Target, a probable cyclic pyranopterin monophosphate synthase from Archaea: MVDISGKGVSLREAVAEGFIRLRPSTVELIRDGKVEKGDVITVAKTAGILAAKRTPDLLPLCHPIPLEKVDVDVSLETNGIRVTSRVMAHYKTGVEMEALTAASVALLTVWDMVKKYEKNDQGQYPETSIENIRVVSKIKI

Starting nanobody (VHH): EVQLVESGGGVVQPGGSLRLSCVASRIDISGNIMAWYRQTPGNQRDWLATINSDGETAYADSVKGRFTVSRDNAKNTVYLQMNSLRPEDTALYYCRDIFQNYWGQGTLVTVSS

A model of the two together, with the target as the first chain:
Amino acid sequence: MVDISGKGVSLREAVAEGFIRLRPSTVELIRDGKVEKGDVITVAKTAGILAAKRTPDLLPLCHPIPLEKVDVDVSLETNGIRVTSRVMAHYKTGVEMEALTAASVALLTVWDMVKKYEKNDQGQYPETSIENIRVVSKIKI
Amino acid sequence: EVQLVESGGGVVQPGGSLRLSCVASRIDISGNIMAWYRQTPGNQRDWLATINSDGETAYADSVKGRFTVSRDNAKNTVYLQMNSLRPEDTALYYCRDIFQNYWGQGTLVTVSS
Repeated sequence: MVDISGKGVSLREAVAEGFIRLRPSTVELIRDGKVEKGDVITVAKTAGILAAKRTPDLLPLCHPIPLEKVDVDVSLETNGIRVTSRVMAHYKTGVEMEALTAASVALLTVWDMVKKYEKNDQGQYPETSIENIRVVSKIKI
Repeated sequence: EVQLVESGGGVVQPGGSLRLSCVASRIDISGNIMAWYRQTPGNQRDWLATINSDGETAYADSVKGRFTVSRDNAKNTVYLQMNSLRPEDTALYYCRDIFQNYWGQGTLVTVSS
């Protein structure tokens, strides 16, 4: 856990992104609202928002940061789902881990909700992967 | 209907330069986080650069130092200046309003080897 006791407060913003590769047929089930476990977009957004707030519970060396804004966008593409998260706070350290956690947990939630449709006859996931979880913007003002 | 329209693509030799423009209509992008992506056939759209409402920027490592994103809010426009172009930069280039989730139609850049 890094010592931040000597650092000043500033406006911190971070945007993170990731992608889950899915079969096109699975994406169509999500689009058509036919996933048995429920509304994938709404559940993934909600899970991501909750995860951002719980980041210090999941990542033990992260400081507890009082978050001021958390947005999670879940967007369908032909071969998967793109998740984008945005986190803002006034604090002594950046909020990129909160944005990454939000995007990561939203992607895991998509996987859990659609895993039935992604398995092959042997119970494996030959085509499913979470890819390119990254910070796409980090700003300190 | 909201539109993002990219232009400025074309054919260029390795080492050359191009400037892409993205003009927004029926949406004011001055307060929005705007980004550039590119896509090759069979792949997902790959993030290149972001510019926020305050003009702060971020870049993917593959383009850092070669590409520059900028904005002109009076013209409701975002730019991508591409220098030192390489054959692997050949792609369809898209502008995106990240949180409104609008994408342009794309402009093709071809770097001939």

The site lies mostly on β-strands, where target residues E13, E17, D73, R86 and R134 mix charge with the nonpolar V15, F19, V136 and I139. The nanobody meets it mainly through framework, CDR2 and CDR3. Numbering is sequential along each chain, and residues are the binder's unless marked as the target's. All structures and binding changes are a prediction model's estimates, not measurements.

Problem: I33 in CDR1 grazes target E13, V15 and R86. What does I33→W do?

Solution: Computed binding goes down sharply. The variant has no reliable placement, but tryptophan may be too bulky here.

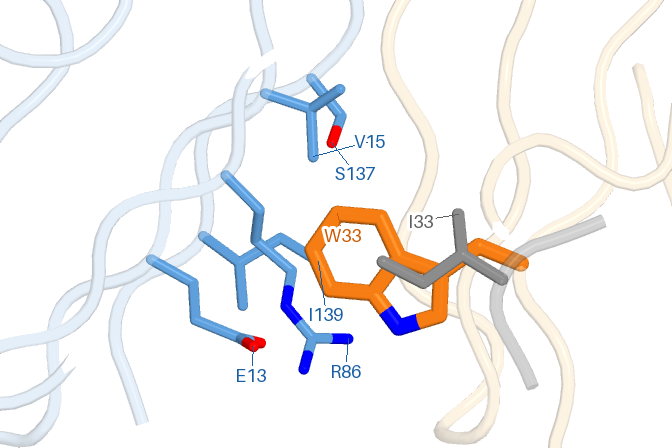
I33→W, with the old side chain gray, the new one orange, and target E13, V15 and R86 blue. Each close-up shows one of several predicted models, with close polar atoms joined by dashes; the description keeps to bonds found in a majority of the models.

Problem: In CDR2, T50 hydrogen-bonds to the backbone of target V136, and N52 rests on target I139. How does T50→L/N52→W fare?

Solution: It ranks far below the start. Leucine lacks threonine's bonding hydroxyl, though either mutation could be responsible.

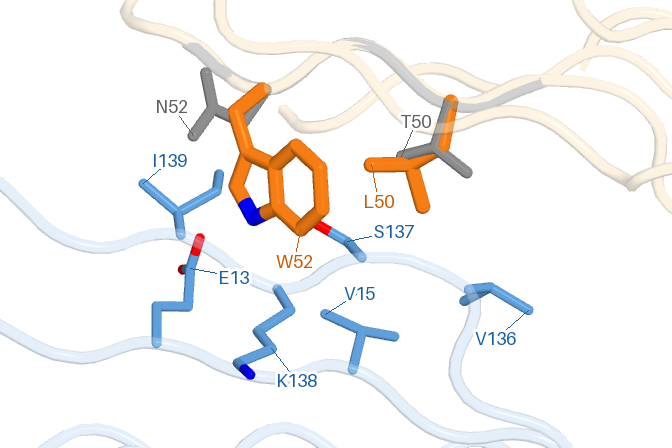
T50→L/N52→W laid onto the earlier pose, beside target V136 and I139.

Problem: What if T50→Y alone changes that partner of target V136?

Solution: Predicted affinity decreases greatly. Tyrosine probably holds its hydroxyl too far out to keep the backbone bond.

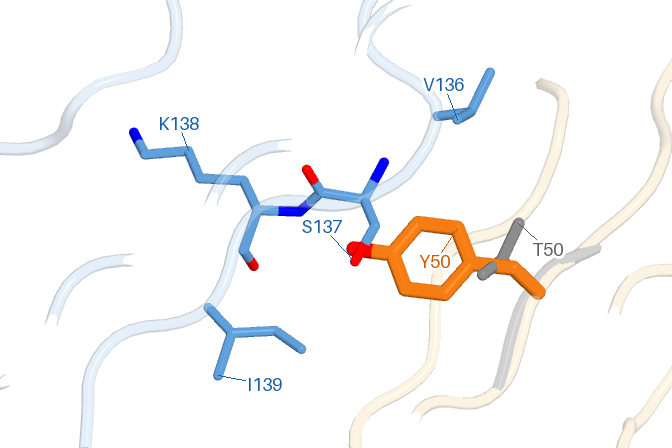
T50→Y laid onto the earlier pose, near target V136 and S137.

Problem: N101 in CDR3 hydrogen-bonds to target S75. What comes of N101→H?

Solution: It ranks worse, so the start remains the running best. The ring may not reproduce asparagine's bonding geometry.

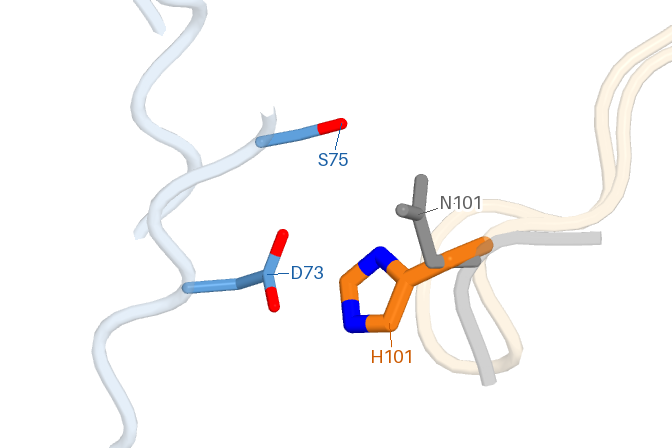
N101→H beside target D73 and S75.

Problem: I33 brushes target E13, V15 and R86, while S53 and T57 in CDR2 lack steady contacts. How does I33→A/S53→R/T57→A compare?

Solution: It ranks better and becomes the running best. R53 forms a salt bridge with target E13, A33 grazes target S137, and A57 has no steady partner. Elsewhere, N52 gains a hydrogen bond to target S137. The new charge pair may help, but no mutation is isolated.

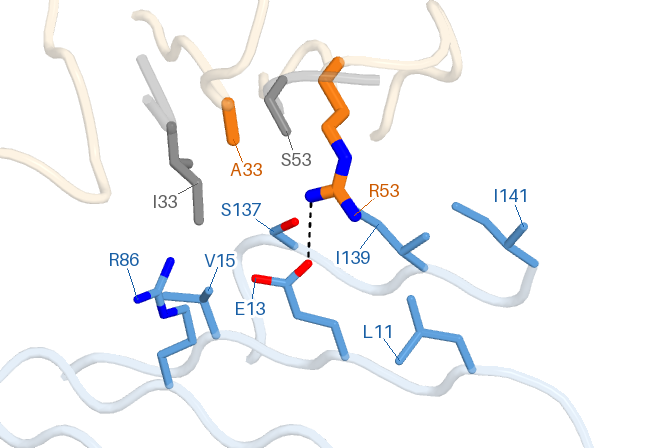
I33→A/S53→R with target E13, S137 and I139.

Problem: N52 now contacts target S137 and I139, D54 in CDR2 skims target I139, and N101 hydrogen-bonds to target D73. What about N52→S/D54→F/N101→I?

Solution: Computed binding goes far down. Replacing both asparagines plausibly costs hydrogen bonds, though the binder's position is uncertain.

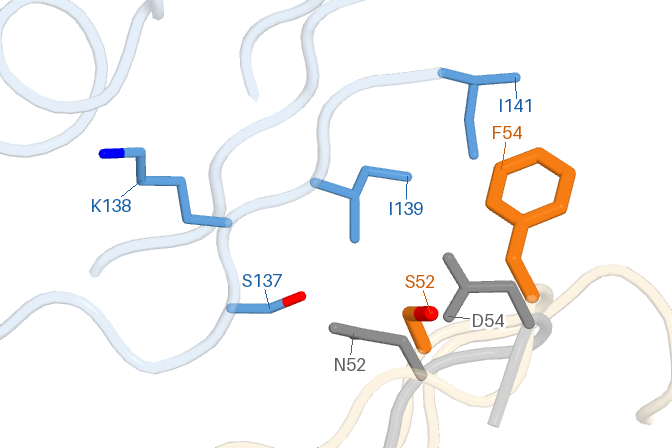
N52→S/D54→F near target S137 and I139.

Problem: In CDR3, I98 leans on target V15, and F99 on target E13, V15 and R86. What does I98→F/F99→Y do?

Solution: The pair ranks lower. Enlarging adjacent residues may crowd the strands, but their effects cannot be separated here.

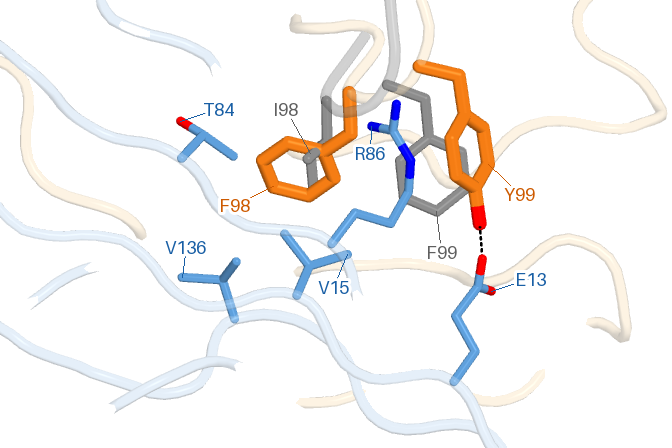
I98→F/F99→Y with target E13, V15 and R86.

Problem: A33 brushes target S137, D54 brushes target I139, and N101 bonds to target D73. How does A33→F/D54→L/N101→E fare?

Solution: Predicted affinity decreases. Bulk at 33 is one possible cause, and repulsion between glutamate and target D73 is another.

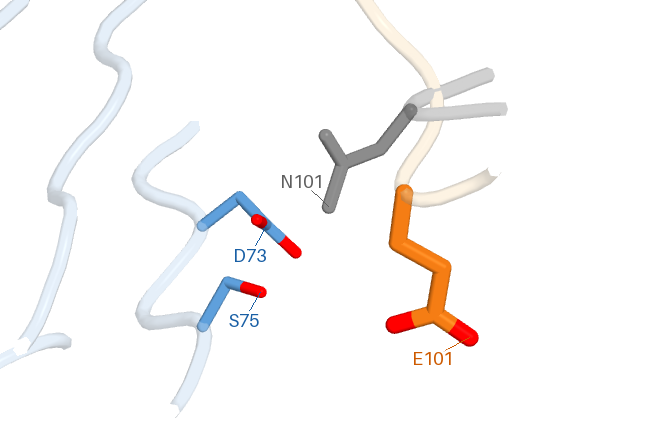
N101→E laid onto the earlier pose, beside target D73 and S75.

Problem: R53 pairs with target E13. What happens with R53→K?

Solution: It ranks far worse, so positive charge alone is not enough. Lysine may miss contacts made by arginine's broad, flat end, though no dependable structure confirms this.

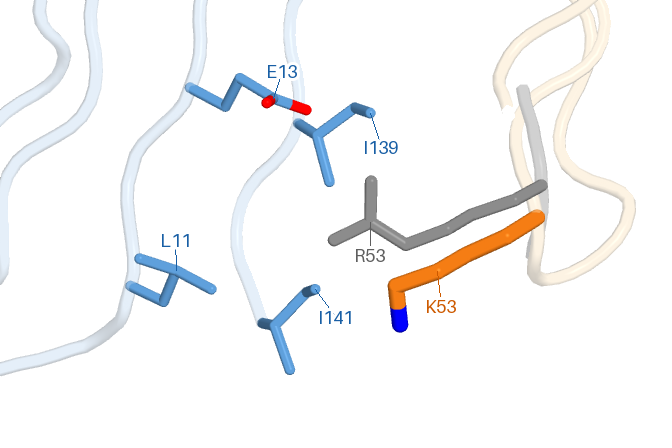
R53→K among target E13, I139 and I141.

Problem: R53 pairs with target E13, F99 covers target E13, V15 and R86, and N101 bonds to target D73. What about R53→K/F99→I/N101→D?

Solution: Computed binding goes down steeply. Lysine does that on its own, so little can be learned about the other mutations.

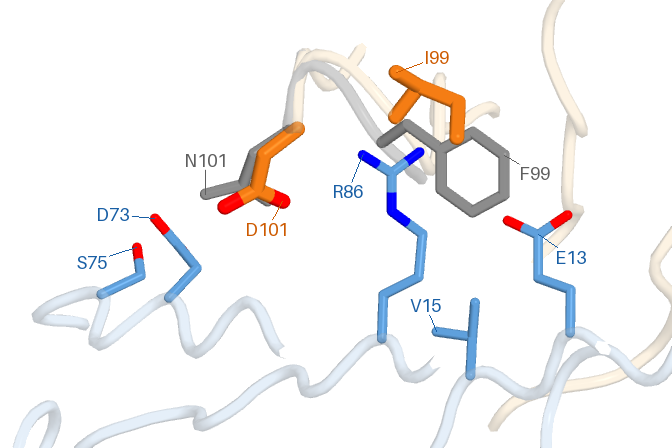
F99→I/N101→D laid onto the earlier pose, near target V15, D73 and R86.

Problem: R96 in CDR3 salt-bridges target E17 and hydrogen-bonds to target T84, while D54 skims target I139 and N101 bonds to target D73. How does D54→L/R96→F/N101→R compare?

Solution: It ranks much lower. Phenylalanine cannot replace arginine's polar contacts, which is likely part of the cost.

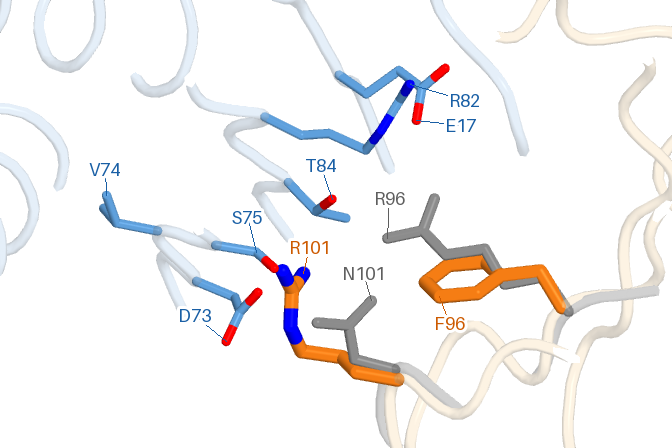
R96→F/N101→R laid onto the earlier pose, with target E17, D73 and T84.

Problem: T50 bonds to the backbone of target V136, and D54 lightly meets target I139. What does T50→Y/D54→M do?

Solution: Predicted affinity decreases greatly. This echoes T50→Y alone, making tyrosine the likelier cause.

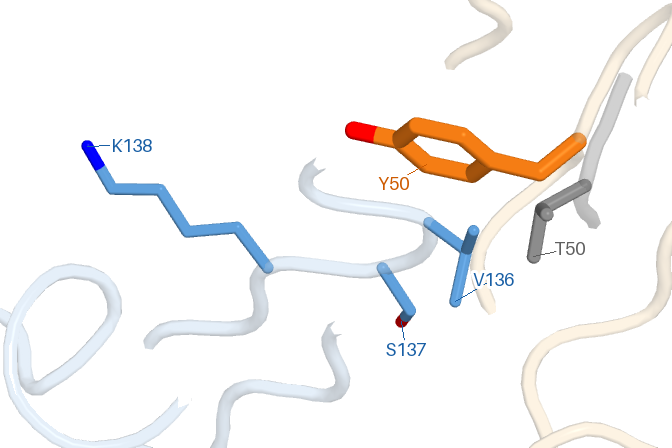
T50→Y beside target V136, S137 and K138.

Problem: F99 lies against target E13, V15 and R86, and N101 bonds to target D73. What follows from F99→S/N101→D?

Solution: The variant ranks far worse. Serine gives up the ring's surface and aspartate brings like charge toward target D73; either could hurt.

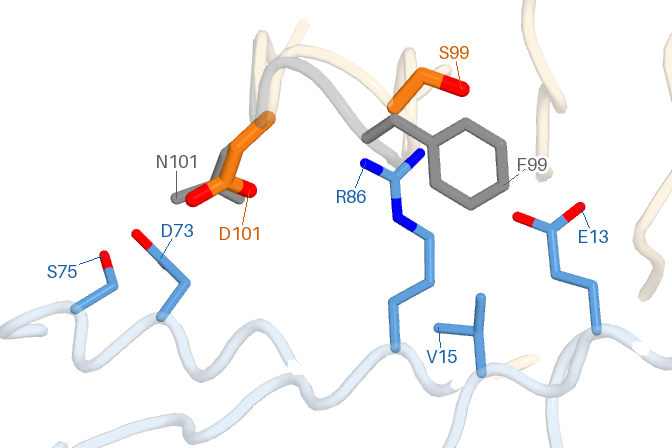
F99→S/N101→D laid onto the earlier pose, near target V15, D73 and R86.

Problem: R96 holds target E17 and T84, and F99 covers target E13, V15 and R86. How does R96→H/F99→W fare?

Solution: Computed binding goes down sharply. Histidine, shorter and mostly neutral, probably loses the salt bridge, and tryptophan may fit poorly.

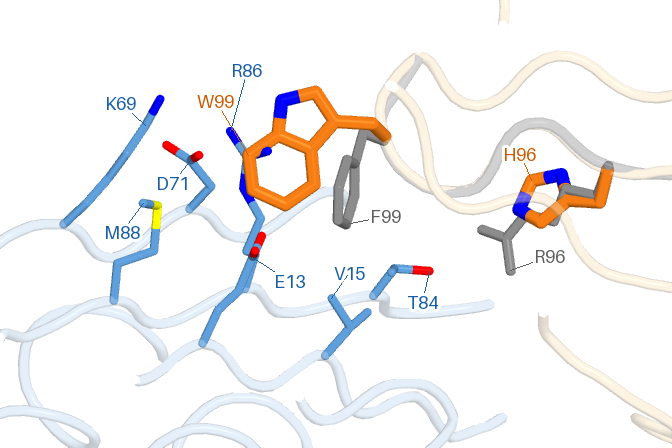
R96→H/F99→W laid onto the earlier pose, with target V15, T84 and R86.

Problem: A33 grazes target S137, and F99 rests on target E13, V15 and R86. What about A33→V/F99→Y?

Solution: Predicted affinity increases greatly, and both mutations are carried forward. Y99 keeps its ring against target E13 and R86 and adds a hydrogen bond to that glutamate, while V33 lightly meets target E13, S137 and I139. A hydroxyl suits a carboxylate, but F99→Y ranks lower when paired with I98→F, so its value may depend on its neighbours, and valine may share the credit.

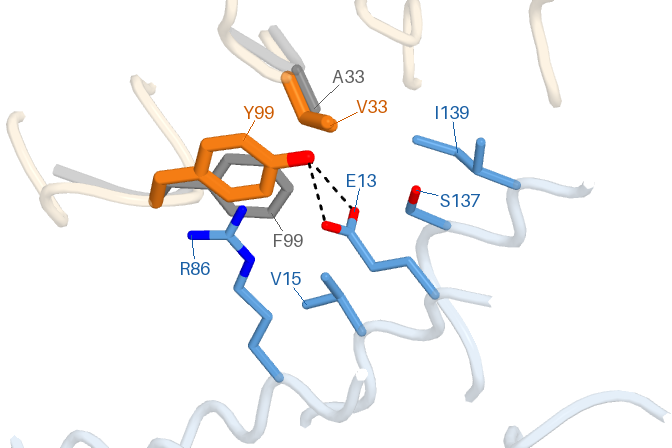
A33→V/F99→Y with target E13, R86, S137 and I139.

Problem: R53 now salt-bridges target E13, leans on target I139 and sits near the positive target R86. What does R53→Y do?

Solution: It ranks higher and becomes the running best. Y53 lies against target I139 and I141. Covering these nonpolar side chains with a flat ring, while removing repulsion, apparently outweighs the lost salt bridge.

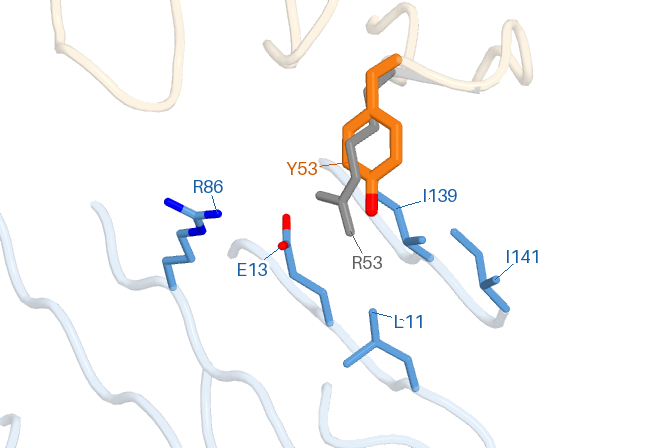
R53→Y among target E13, R86, I139 and I141.

Problem: T50 bonds to and rests on target V136, while Y99 bonds to target E13 and lies against target R86. How does T50→Y/Y99→F compare?

Solution: It ranks far lower. The binder shifts, with Y50 hydrogen-bonding to target E17 and T84 and F99 moving toward target D71 and D73. These contacts seem not to repay the loss of framework bonds from Q44 to target R82 and E131, and from D46 to target R134.

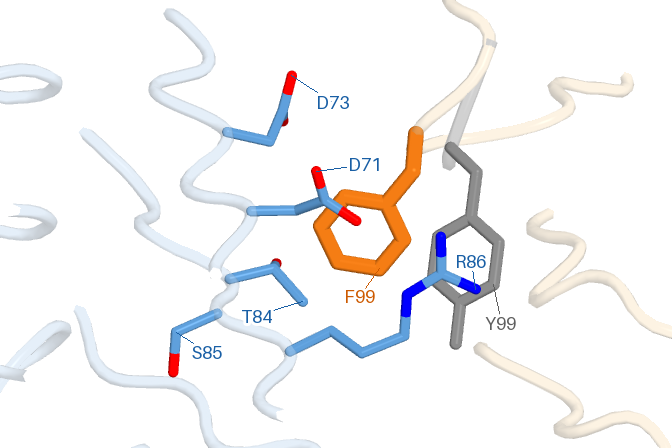
Y99→F near target D71, D73 and R86, with the old binder laid onto the new pose.

Problem: Y53 covers target I139 and I141, and N101 hydrogen-bonds to target D73 and S75. What comes of Y53→R/N101→W?

Solution: Computed binding goes far down. In a shifted pose, R53 has no steady partner, W101 lies on target T84, and R45 loses its salt bridge to target E77. Undoing the tyrosine's gain and removing asparagine's bonds probably both contribute.

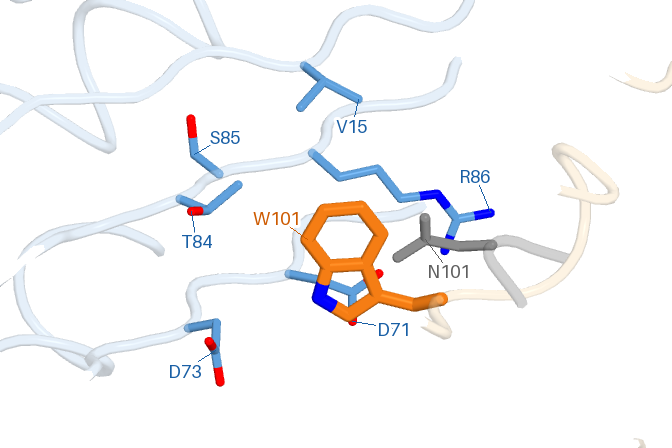
N101→W near target D73 and T84, with the old binder laid onto the new pose.

The best design overall carries I33→V/S53→Y/T57→A/F99→Y and ranks far better than the start: EVQLVESGGGVVQPGGSLRLSCVASRIDISGNVMAWYRQTPGNQRDWLATINYDGEAAYADSVKGRFTVSRDNAKNTVYLQMNSLRPEDTALYYCRDIYQNYWGQGTLVTVSS

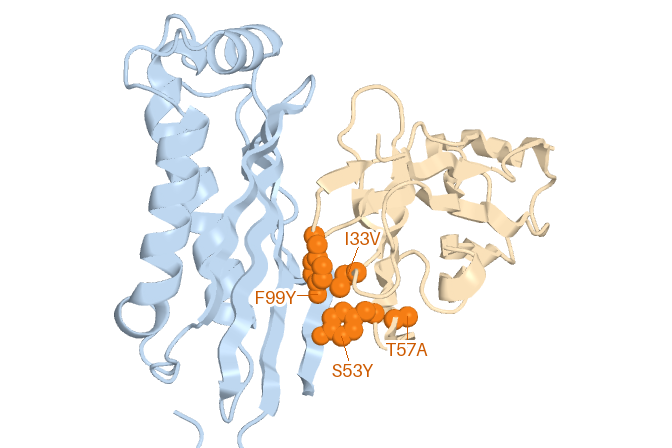
The final complex, with the target pale blue, the binder pale orange, and side chains that differ from the start as orange spheres.

The predictions favor a binder that keeps its polar anchors across the strands. In the framework, which no trial mutates, Y37 bonds to target E17, Q44 to target R82 and E131, R45 to target E77 and D46 to target R134, while W47 covers target R134 and V136. In the loops, they favor a short hydroxyl side chain at 50 for the backbone of target V136 and a neutral amide at 101 for target D73 and S75. N52, R96 and I98 also appear worth keeping for target S137, E17 and V15 respectively, though each is changed only in combination.

Around these anchors, the predictions favor tyrosine at 53 over target I139 and I141, and tyrosine at 99 against target E13 and R86, together with a compact valine at 33. They disfavor large rings at 33 or 50, lysine at 53, and every tested design that replaces N101.